# Substitutions in a nanobody against an ant COX assembly protein

The surface this nanobody covers is helical, with a cluster of hydrophobic side chains alongside positively charged arginines and a lysine. It belongs to a COX assembly mitochondrial protein from ants (Formicidae).

Target sequence: MKRFVLVYIFTVISGDPNDRSLRKVEKDVLIPKLMREITRAEKCANEVNDFNECCVNFGLRMIIKCRKENAQMKTCMEKWYYNDDFIKECTEQYLNERSEYRRTGIPKKGRNKRLETSL

Starting nanobody: QVQLQESGGGVVGPGGSLRLACAFSGRGFRNKVMAWFRQTPGEERDFVAAISSDGRLTSYGDFVEGRFTITRDNAKNTVNLQMNFLKPEDTADYYCAAALITSLDVRIDYWGQGTQVTVSS

Structure prediction before any mutation:
């Protein structure tokens, strides 16, 4: 499955660097994945940290002890997931990264290896 | 769909033992944290015990004081609660629960119907 998905994604993101159109998998999978990563790392970082600290502190009791922290994190993430300006920002970031890859053949290293490791 | 069915409740004297069982039917048992709670009339449900999906971690409510043991059998989709040295204050309805724990979500998805444990002198 991972090998097939990687081959499919490489064929989807290859092509004309100047093309700004999006395929269904880009709209439905790749851009939402980028949004989730930015939301967790930047927009909702405090809420994520508060929840993670609670889970570490309580272990399996987190199912009763960390419900408030979990709800706060989920509310923050849901807010950004439906934020139209954020969706547009992430779509633009995705397209710019795709265009650079199509132009140079060089994938974004480090922070953006999600397609190769998270599948 | 997913159902939890408890068994093994009953009446026992102080100092006695009971073994509760919870049968999980449906998909996804191996991905669930399983737990036991108990409830007396007019009270909130109290946490009794939990066991991780792979069975490597357990947690117990403070009142357990080493008297209860939670185990799971992932081949049979069952969870057990061995209760030893029972006291009258252990009298309650005992509920099996299945919980989801991920990096994004912590919730109890399913509850059983409960089984009554009565400890009387």
């Amino acid at each position: 499955m991972k090998r097939f998905v990687l081959v499919y994604i490489f064929t989807v993101i290859s092509g004309d660097p100047n093309d700004r159109s999006l395929r269904k998998v880009e709209k439905d999978v790749l851009i939402p994945k980028l949004m989730r990563e930015i939301t967790r790392a930047e927009k909702c970082a405090n809420e994520v940290n508060d929840f993670n600290e609670c889970c570490v502190n309580f272990g399996l009791r987190m199912i009763i002890k960390c419900r408030k922290e979990n709800a706060q994190m989920k509310t923050c993430m849901e807010k950004w997931y439906y934020n139209d300006d954020f969706i547009k920002e992430c779509t633009e970031q995705y397209l710019n990264e795709r265009s650079e890859y199509r132009r140079t053949g060089i994938p974004k290293k480090g922070r953006n290896k999600r397609l190769e490791t998270s599948l | 769909q997913v159902q939890l069915q408890e068994s093994g409740g009953g009446v026992v004297g102080p100092g006695g033992s009971l073994r509760l069982a919870c049968a999980f039917s449906g998909r996804g048992f191996r991905n669930k944290v399983m737990a036991w709670f108990r409830q007396t009339p007019g009270e909130e449900r109290d946490f009794v015990a939990a066991i991780s999906s792979d069975g490597r971690l357990t947690s117990y409510g403070d009142f357990v004081e080493g008297r209860f043991t939670i185990t799971r059998d992932n081949a049979k989709n069952t969870v057990n609660l061995q209760m030893n040295f029972l006291k009258p204050e252990d009298t309650a309805d005992y509920y099996c629960a299945a919980a989801l724990i991920t990096s994004l979500d912590v919730r109890i998805d399913y509850w059983g119907q409960g089984t009554q444990v009565t400890v009387s002198s």

All structures and outcomes here are predictions, untested by experiment. Numbering runs sequentially along each chain, with no antibody scheme, and residues are the binder's unless marked as the target's.

At the start, V33 in CDR1 and A50 and S52 in CDR2 surround target L60. Framework F37 and F47 cover target I64, while D62 pairs with target R61. CDR3 reaches from target M62 and I63 across to target R40 and K74. Each step is compared with the working design, the best so far.

## Step 1: V33->K/I51->A/S103->D

This combination brings a large predicted loss, with no reliable placement of the binder. V33 rests against target L60, so a charged lysine may suit that spot poorly. I51 and S103 have only marginal contacts beforehand, but their substitutions could also contribute.

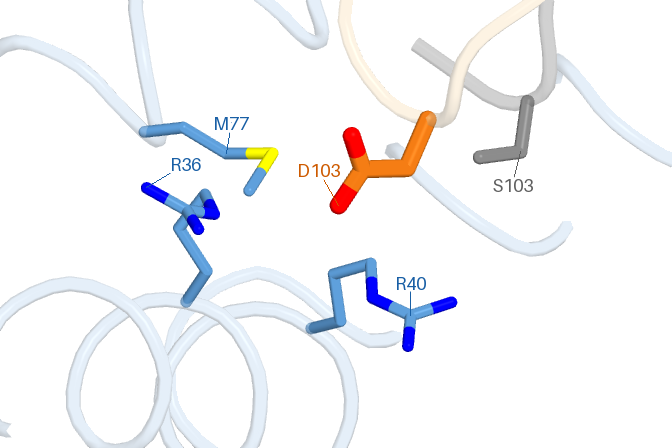
S103->D near target R36, R40 and M77, with the old side chain gray, the new one orange and target residues blue. Here and below, any dashes link polar atoms that lie close in one sampled model; the description keeps to bonds found in a majority of the models.

## Step 2: S52->L/S103->D/V106->Y

The predicted loss is large, and the binding position becomes uncertain. V106 nestles among target F51, M62 and I63, where tyrosine may be too bulky. Leucine also enlarges S52, beside target L60.

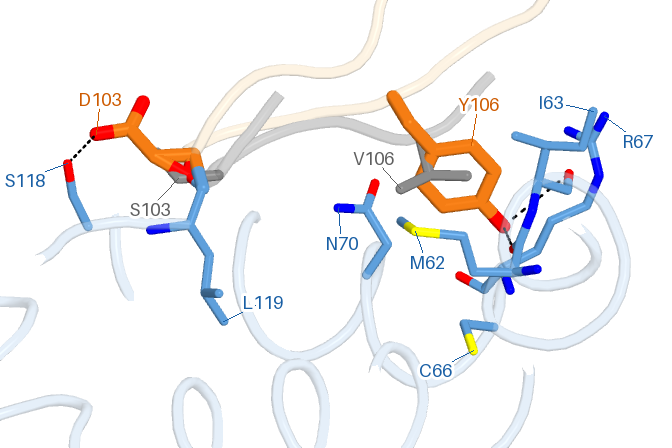
V106->Y and S103->D, with target M62, I63, R67 and N70.

## Step 3: S52->V/L57->K/D105->Y

These substitutions produce a large predicted loss and no dependable complex. Tyrosine cannot reproduce the salt bridge from D105 to target K74, a plausible cost, although both CDR2 changes near target L60 come with it.

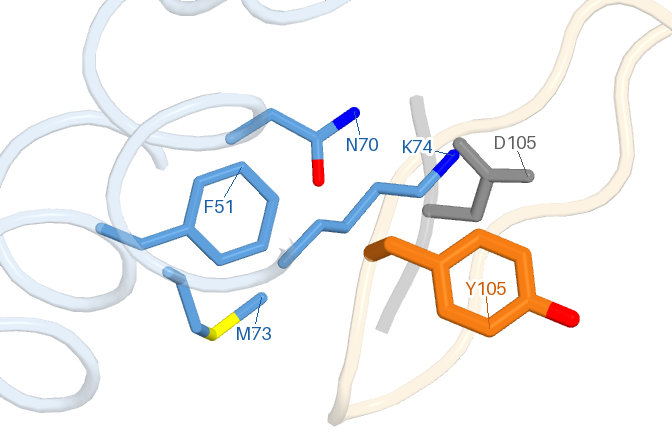
D105->Y beside target F51, N70, M73 and K74.

## Step 4: A50->R/I51->Q/L57->V

A large predicted loss follows, leaving the new contacts unresolved. Little A50 lies directly against target L60, where a long, charged arginine may not fit. I51 and L57 only graze that leucine beforehand.

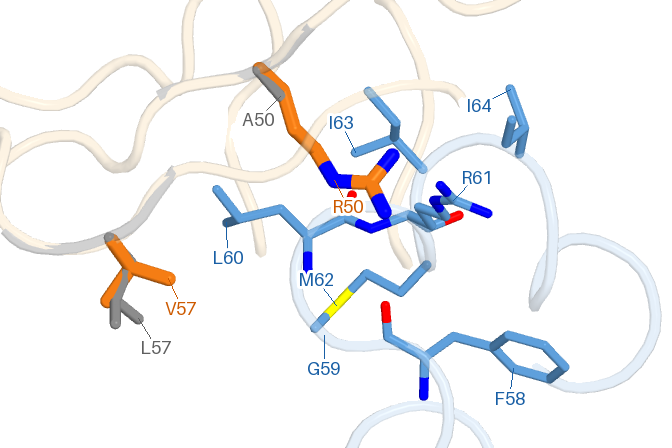
A50->R and L57->V overlaid on the earlier pose, with target L60, R61 and I64.

## Step 5: A35->F/L57->V/T58->M

This set gives a predicted loss, with no trustworthy docking. The original residues are peripheral, A35 near target I63 and the others near target L60. Added bulk might crowd them, but such faint contacts explain little.

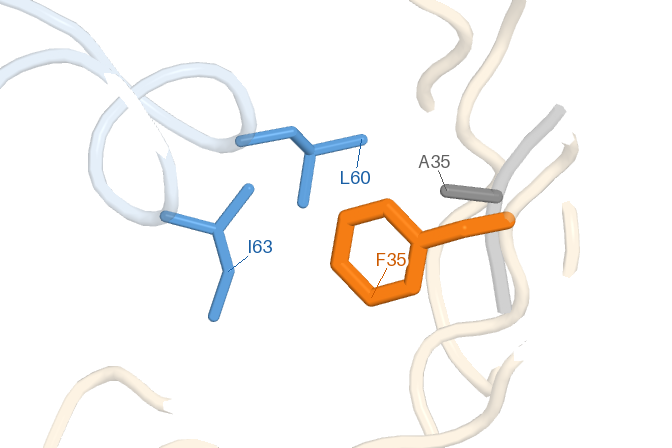
A35->F next to target L60 and I63.

## Step 6: T102->P/S103->I/L104->W

Rewriting this stretch of CDR3 causes a large predicted loss and leaves the pose uncertain. L104 leans on target R40 and M77, with a backbone hydrogen bond to target N70. Tryptophan's size or proline's rigidity could disturb that arrangement.

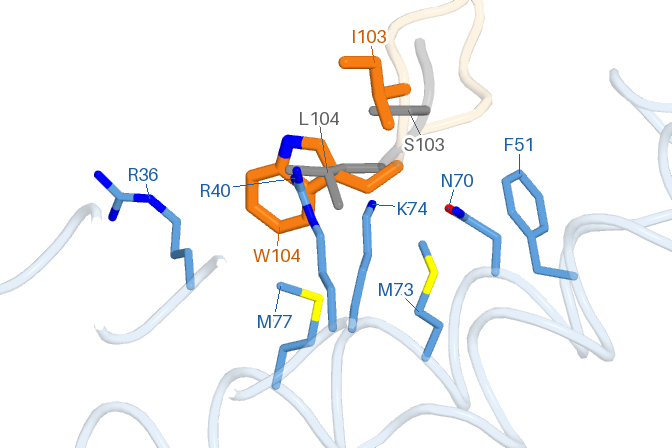
L104->W and S103->I among target R40, N70 and M77.

## Step 7: A99->V/L104->D/V106->I

The result is a predicted gain, and all three substitutions enter the working design. D104 trades leucine's packing for salt bridges with target R36 and R40, and neighbouring S103 gains hydrogen bonds to both. I106 keeps valine's contacts and adds a backbone hydrogen bond to target R67, while V99 stays against target I63.

Some packing disappears, including S52 against target L60. Matching an acid to the arginines plausibly outweighs that, although no substitution is tested alone.

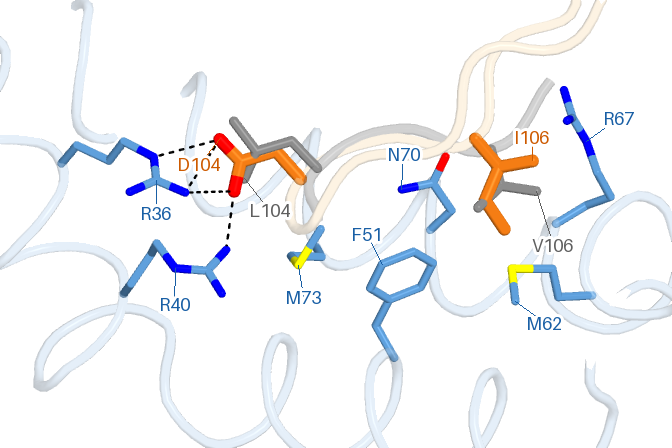
V106->I and L104->D, with target R36, R40, F51 and R67.

## Step 8: L57->V/S59->G/D104->P

Against the updated design, this is a large predicted loss, without a credible pose. Proline removes the charge that pairs with target R36 and R40 and constrains the backbone. Glycine may also loosen CDR2 near target L60.

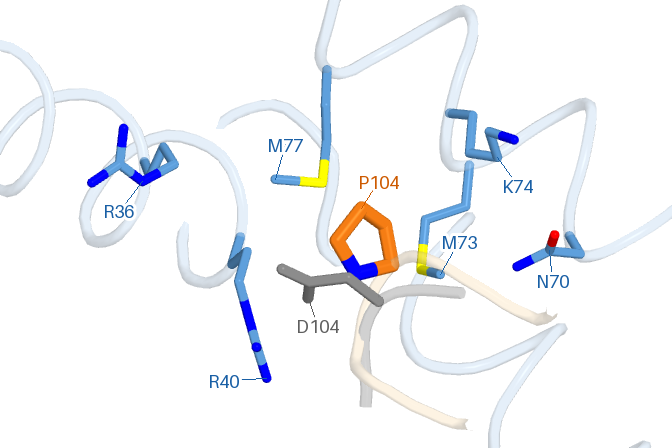
D104->P near target R36, R40 and N70.

## Step 9: S59->R/D105->S/I106->V

Here a predicted loss comes with a different binding pose. Position 59, formerly peripheral, now meets target I9, Y101 and P107 and forms a salt bridge with target E116. S105 has no steady partner in place of target K74, and V106 moves to target F10. The relocation makes individual effects hard to read.

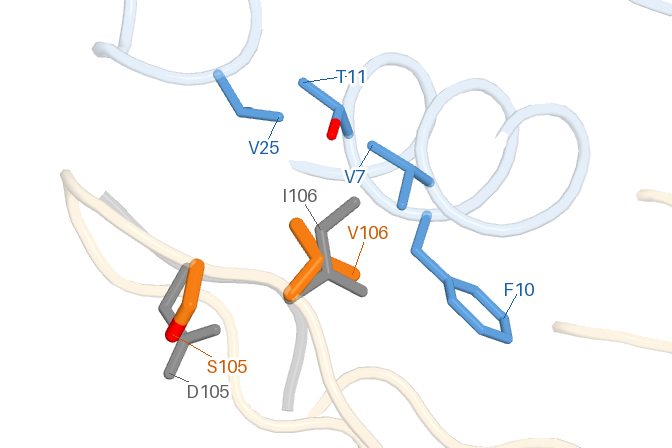
I106->V and D105->S, with the old binder overlaid on the new pose by target V7, F10, T11 and V25.

## Step 10: A50->G/I51->L/I106->V

These conservative changes amount to a predicted loss. V106 keeps isoleucine's partners, but G50 only brushes target L60. V33 loses its packing there as S59 gains some, and position 51 remains marginal. A poorer fit around that leucine is one likely explanation.

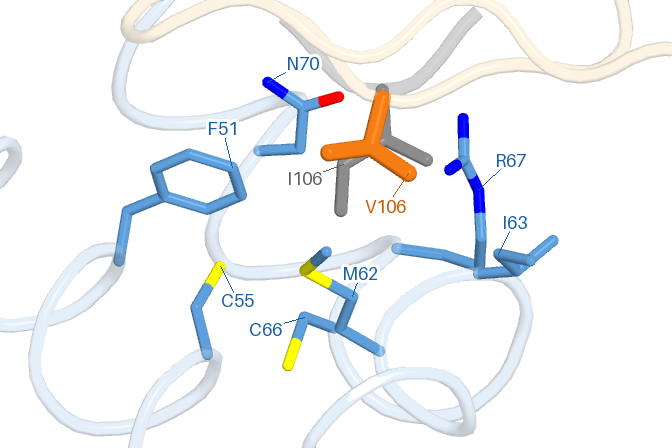
I106->V among target F51, M62, I63 and N70.

## Step 11: S52->M/D104->W/D105->E

The variant shows a large predicted loss. M52 adds packing against target L60, and E105 preserves the salt bridge to target K74. W104, however, exchanges both arginine salt bridges for contact with target M73, suggesting that extra hydrophobic contact is a poor substitute for those charge pairs.

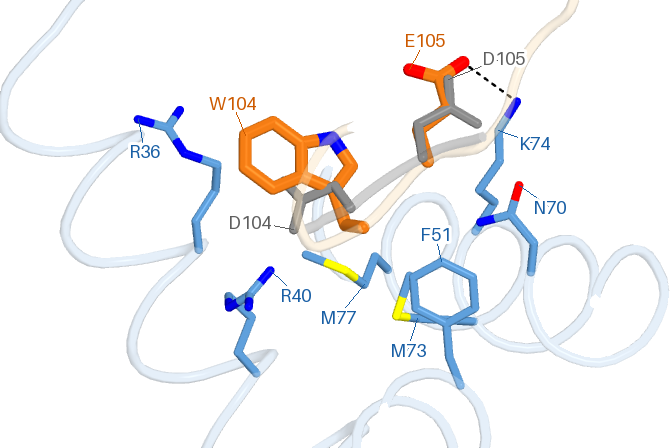
D104->W and D105->E, with target R36, R40, M73 and K74.

## Step 12: N31->T/K32->Y/L57->E

This trio earns a predicted gain and is carried forward. Positions 31 and 32 have no steady target contact before or after, and E57 skims target L60 much as leucine does. The contacts do not explain the improvement.

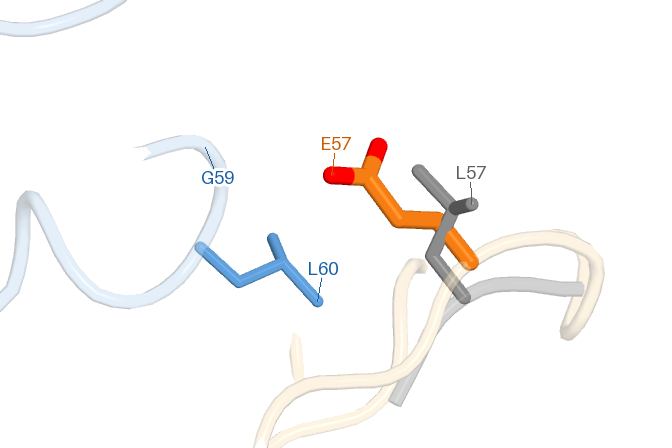
L57->E beside target G59 and L60.

## Step 13: V33->M/S59->Y/T102->F

Enlarging these side chains yields a large predicted loss and no reliable complex. Methionine may overfill V33's place against target L60. The aromatics replace residues at the fringe of the interface, and their share is unclear.

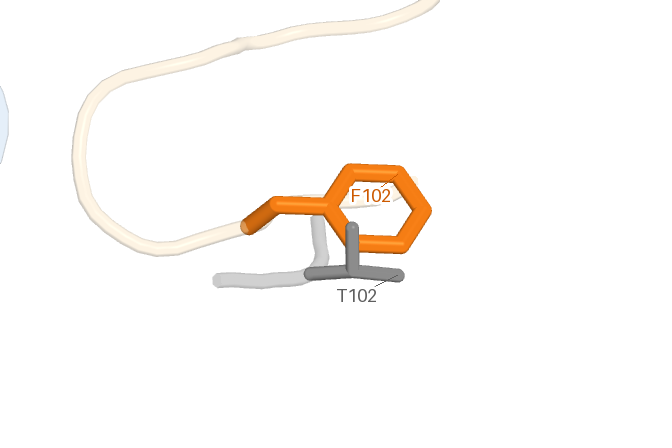
T102->F overlaid on the earlier pose, with no target residue near enough to draw.

## Step 14: E57->I/I101->Y/T102->L

The outcome is a large predicted loss, with the binder's placement unresolved. I101 sits against target M62, where a broad tyrosine ring may fit badly. The other substitutions make polar edge positions hydrophobic.

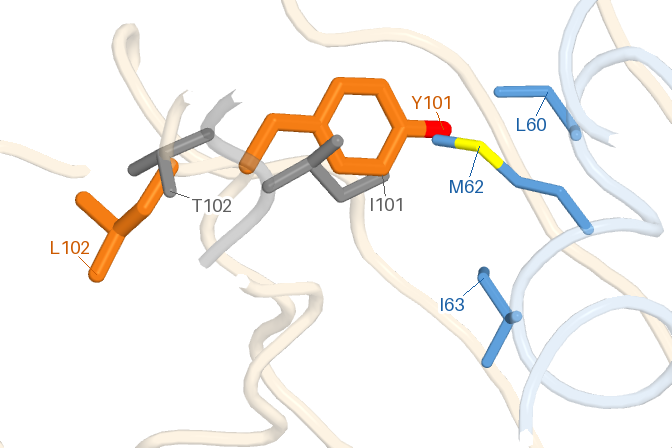
I101->Y and T102->L near target L60, M62 and I63.

## Step 15: I101->M/D105->H/I106->G

A large predicted loss accompanies a shifted pose. Glycine gives up I106's hydrophobic packing, H105 touches target R36 instead of pairing with target K74, and D104 loses its bridge to target R36. M101 adds contact with target F51, apparently too little to compensate.

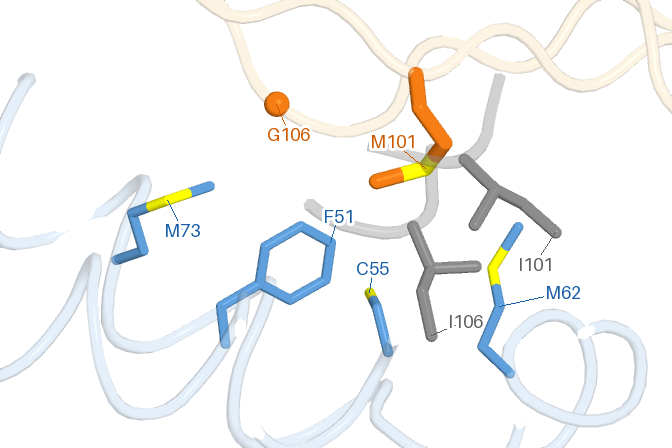
I106->G and I101->M, with the old binder overlaid on the new pose by target F51, C55, M62 and M73.

## Step 16: E57->D/D104->Y/I106->D

Together these give a large predicted loss and no convincing pose. Tyrosine removes the acid facing target R36 and R40, while D106 brings one to hydrophobic target F51, M62 and I63. Both look like chemical mismatches.

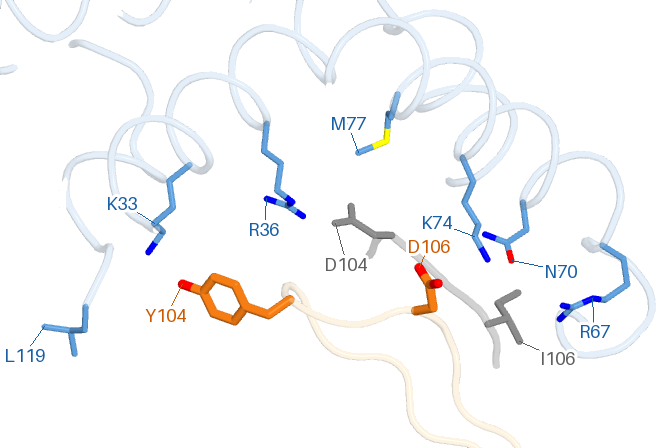
I106->D and D104->Y overlaid on the earlier pose, with target R36, R67 and N70.

## Step 17: T102->Y/D105->S/I106->L

The predicted loss is large, and the new contacts cannot be assigned. Serine lacks D105's charge for target K74, leucine branches differently from the well-packed I106, and tyrosine adds bulk at the edge. Any of these could matter.

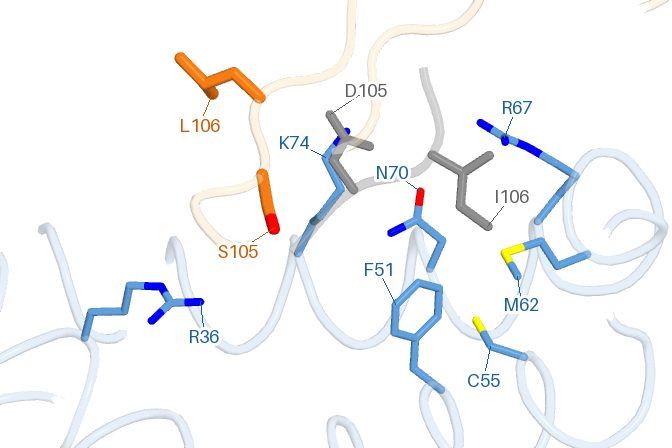
I106->L and D105->S overlaid on the earlier pose, with target F51, M62 and K74.

## The resulting design

The best design comes from step 12 and combines A99->V/L104->D/V106->I with N31->T/K32->Y/L57->E. It represents a large predicted gain over the start, with moderate confidence in the modelled interface.

Final sequence: QVQLQESGGGVVGPGGSLRLACAFSGRGFRTYVMAWFRQTPGEERDFVAAISSDGRETSYGDFVEGRFTITRDNAKNTVNLQMNFLKPEDTADYYCAAVLITSDDIRIDYWGQGTQVTVSS

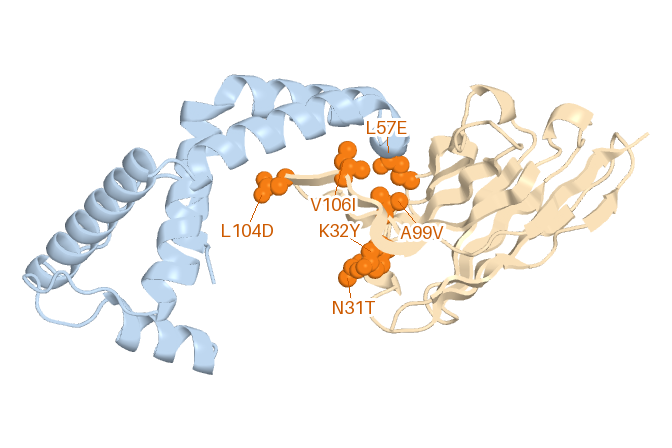
The whole final complex, with the target pale blue, the binder pale orange and side chains that differ from the start as orange spheres.

## What this target wants from a binder

The predictions favor a CDR3 that pairs acids with the target's positive charges: D104 for target R36 and R40, supported by hydrogen bonds from S103, and an acid at 105 for target K74. They favor branched hydrophobic residues next door, with V99 on target I63, I101 on target M62, and I106 among target F51, M62 and I63. I106 also makes backbone hydrogen bonds to target R67 and N70.

Elsewhere, the favored design keeps compact V33 and A50 around target L60, aromatic F37 and F47 over target I64, and D62 opposite target R61. Those framework positions are never varied.

Because substitutions come in groups, the warnings are inferences: avoid removing the CDR3 acids, putting glycine, an acid or an aromatic at 106, or placing long or charged side chains at 33 and 50.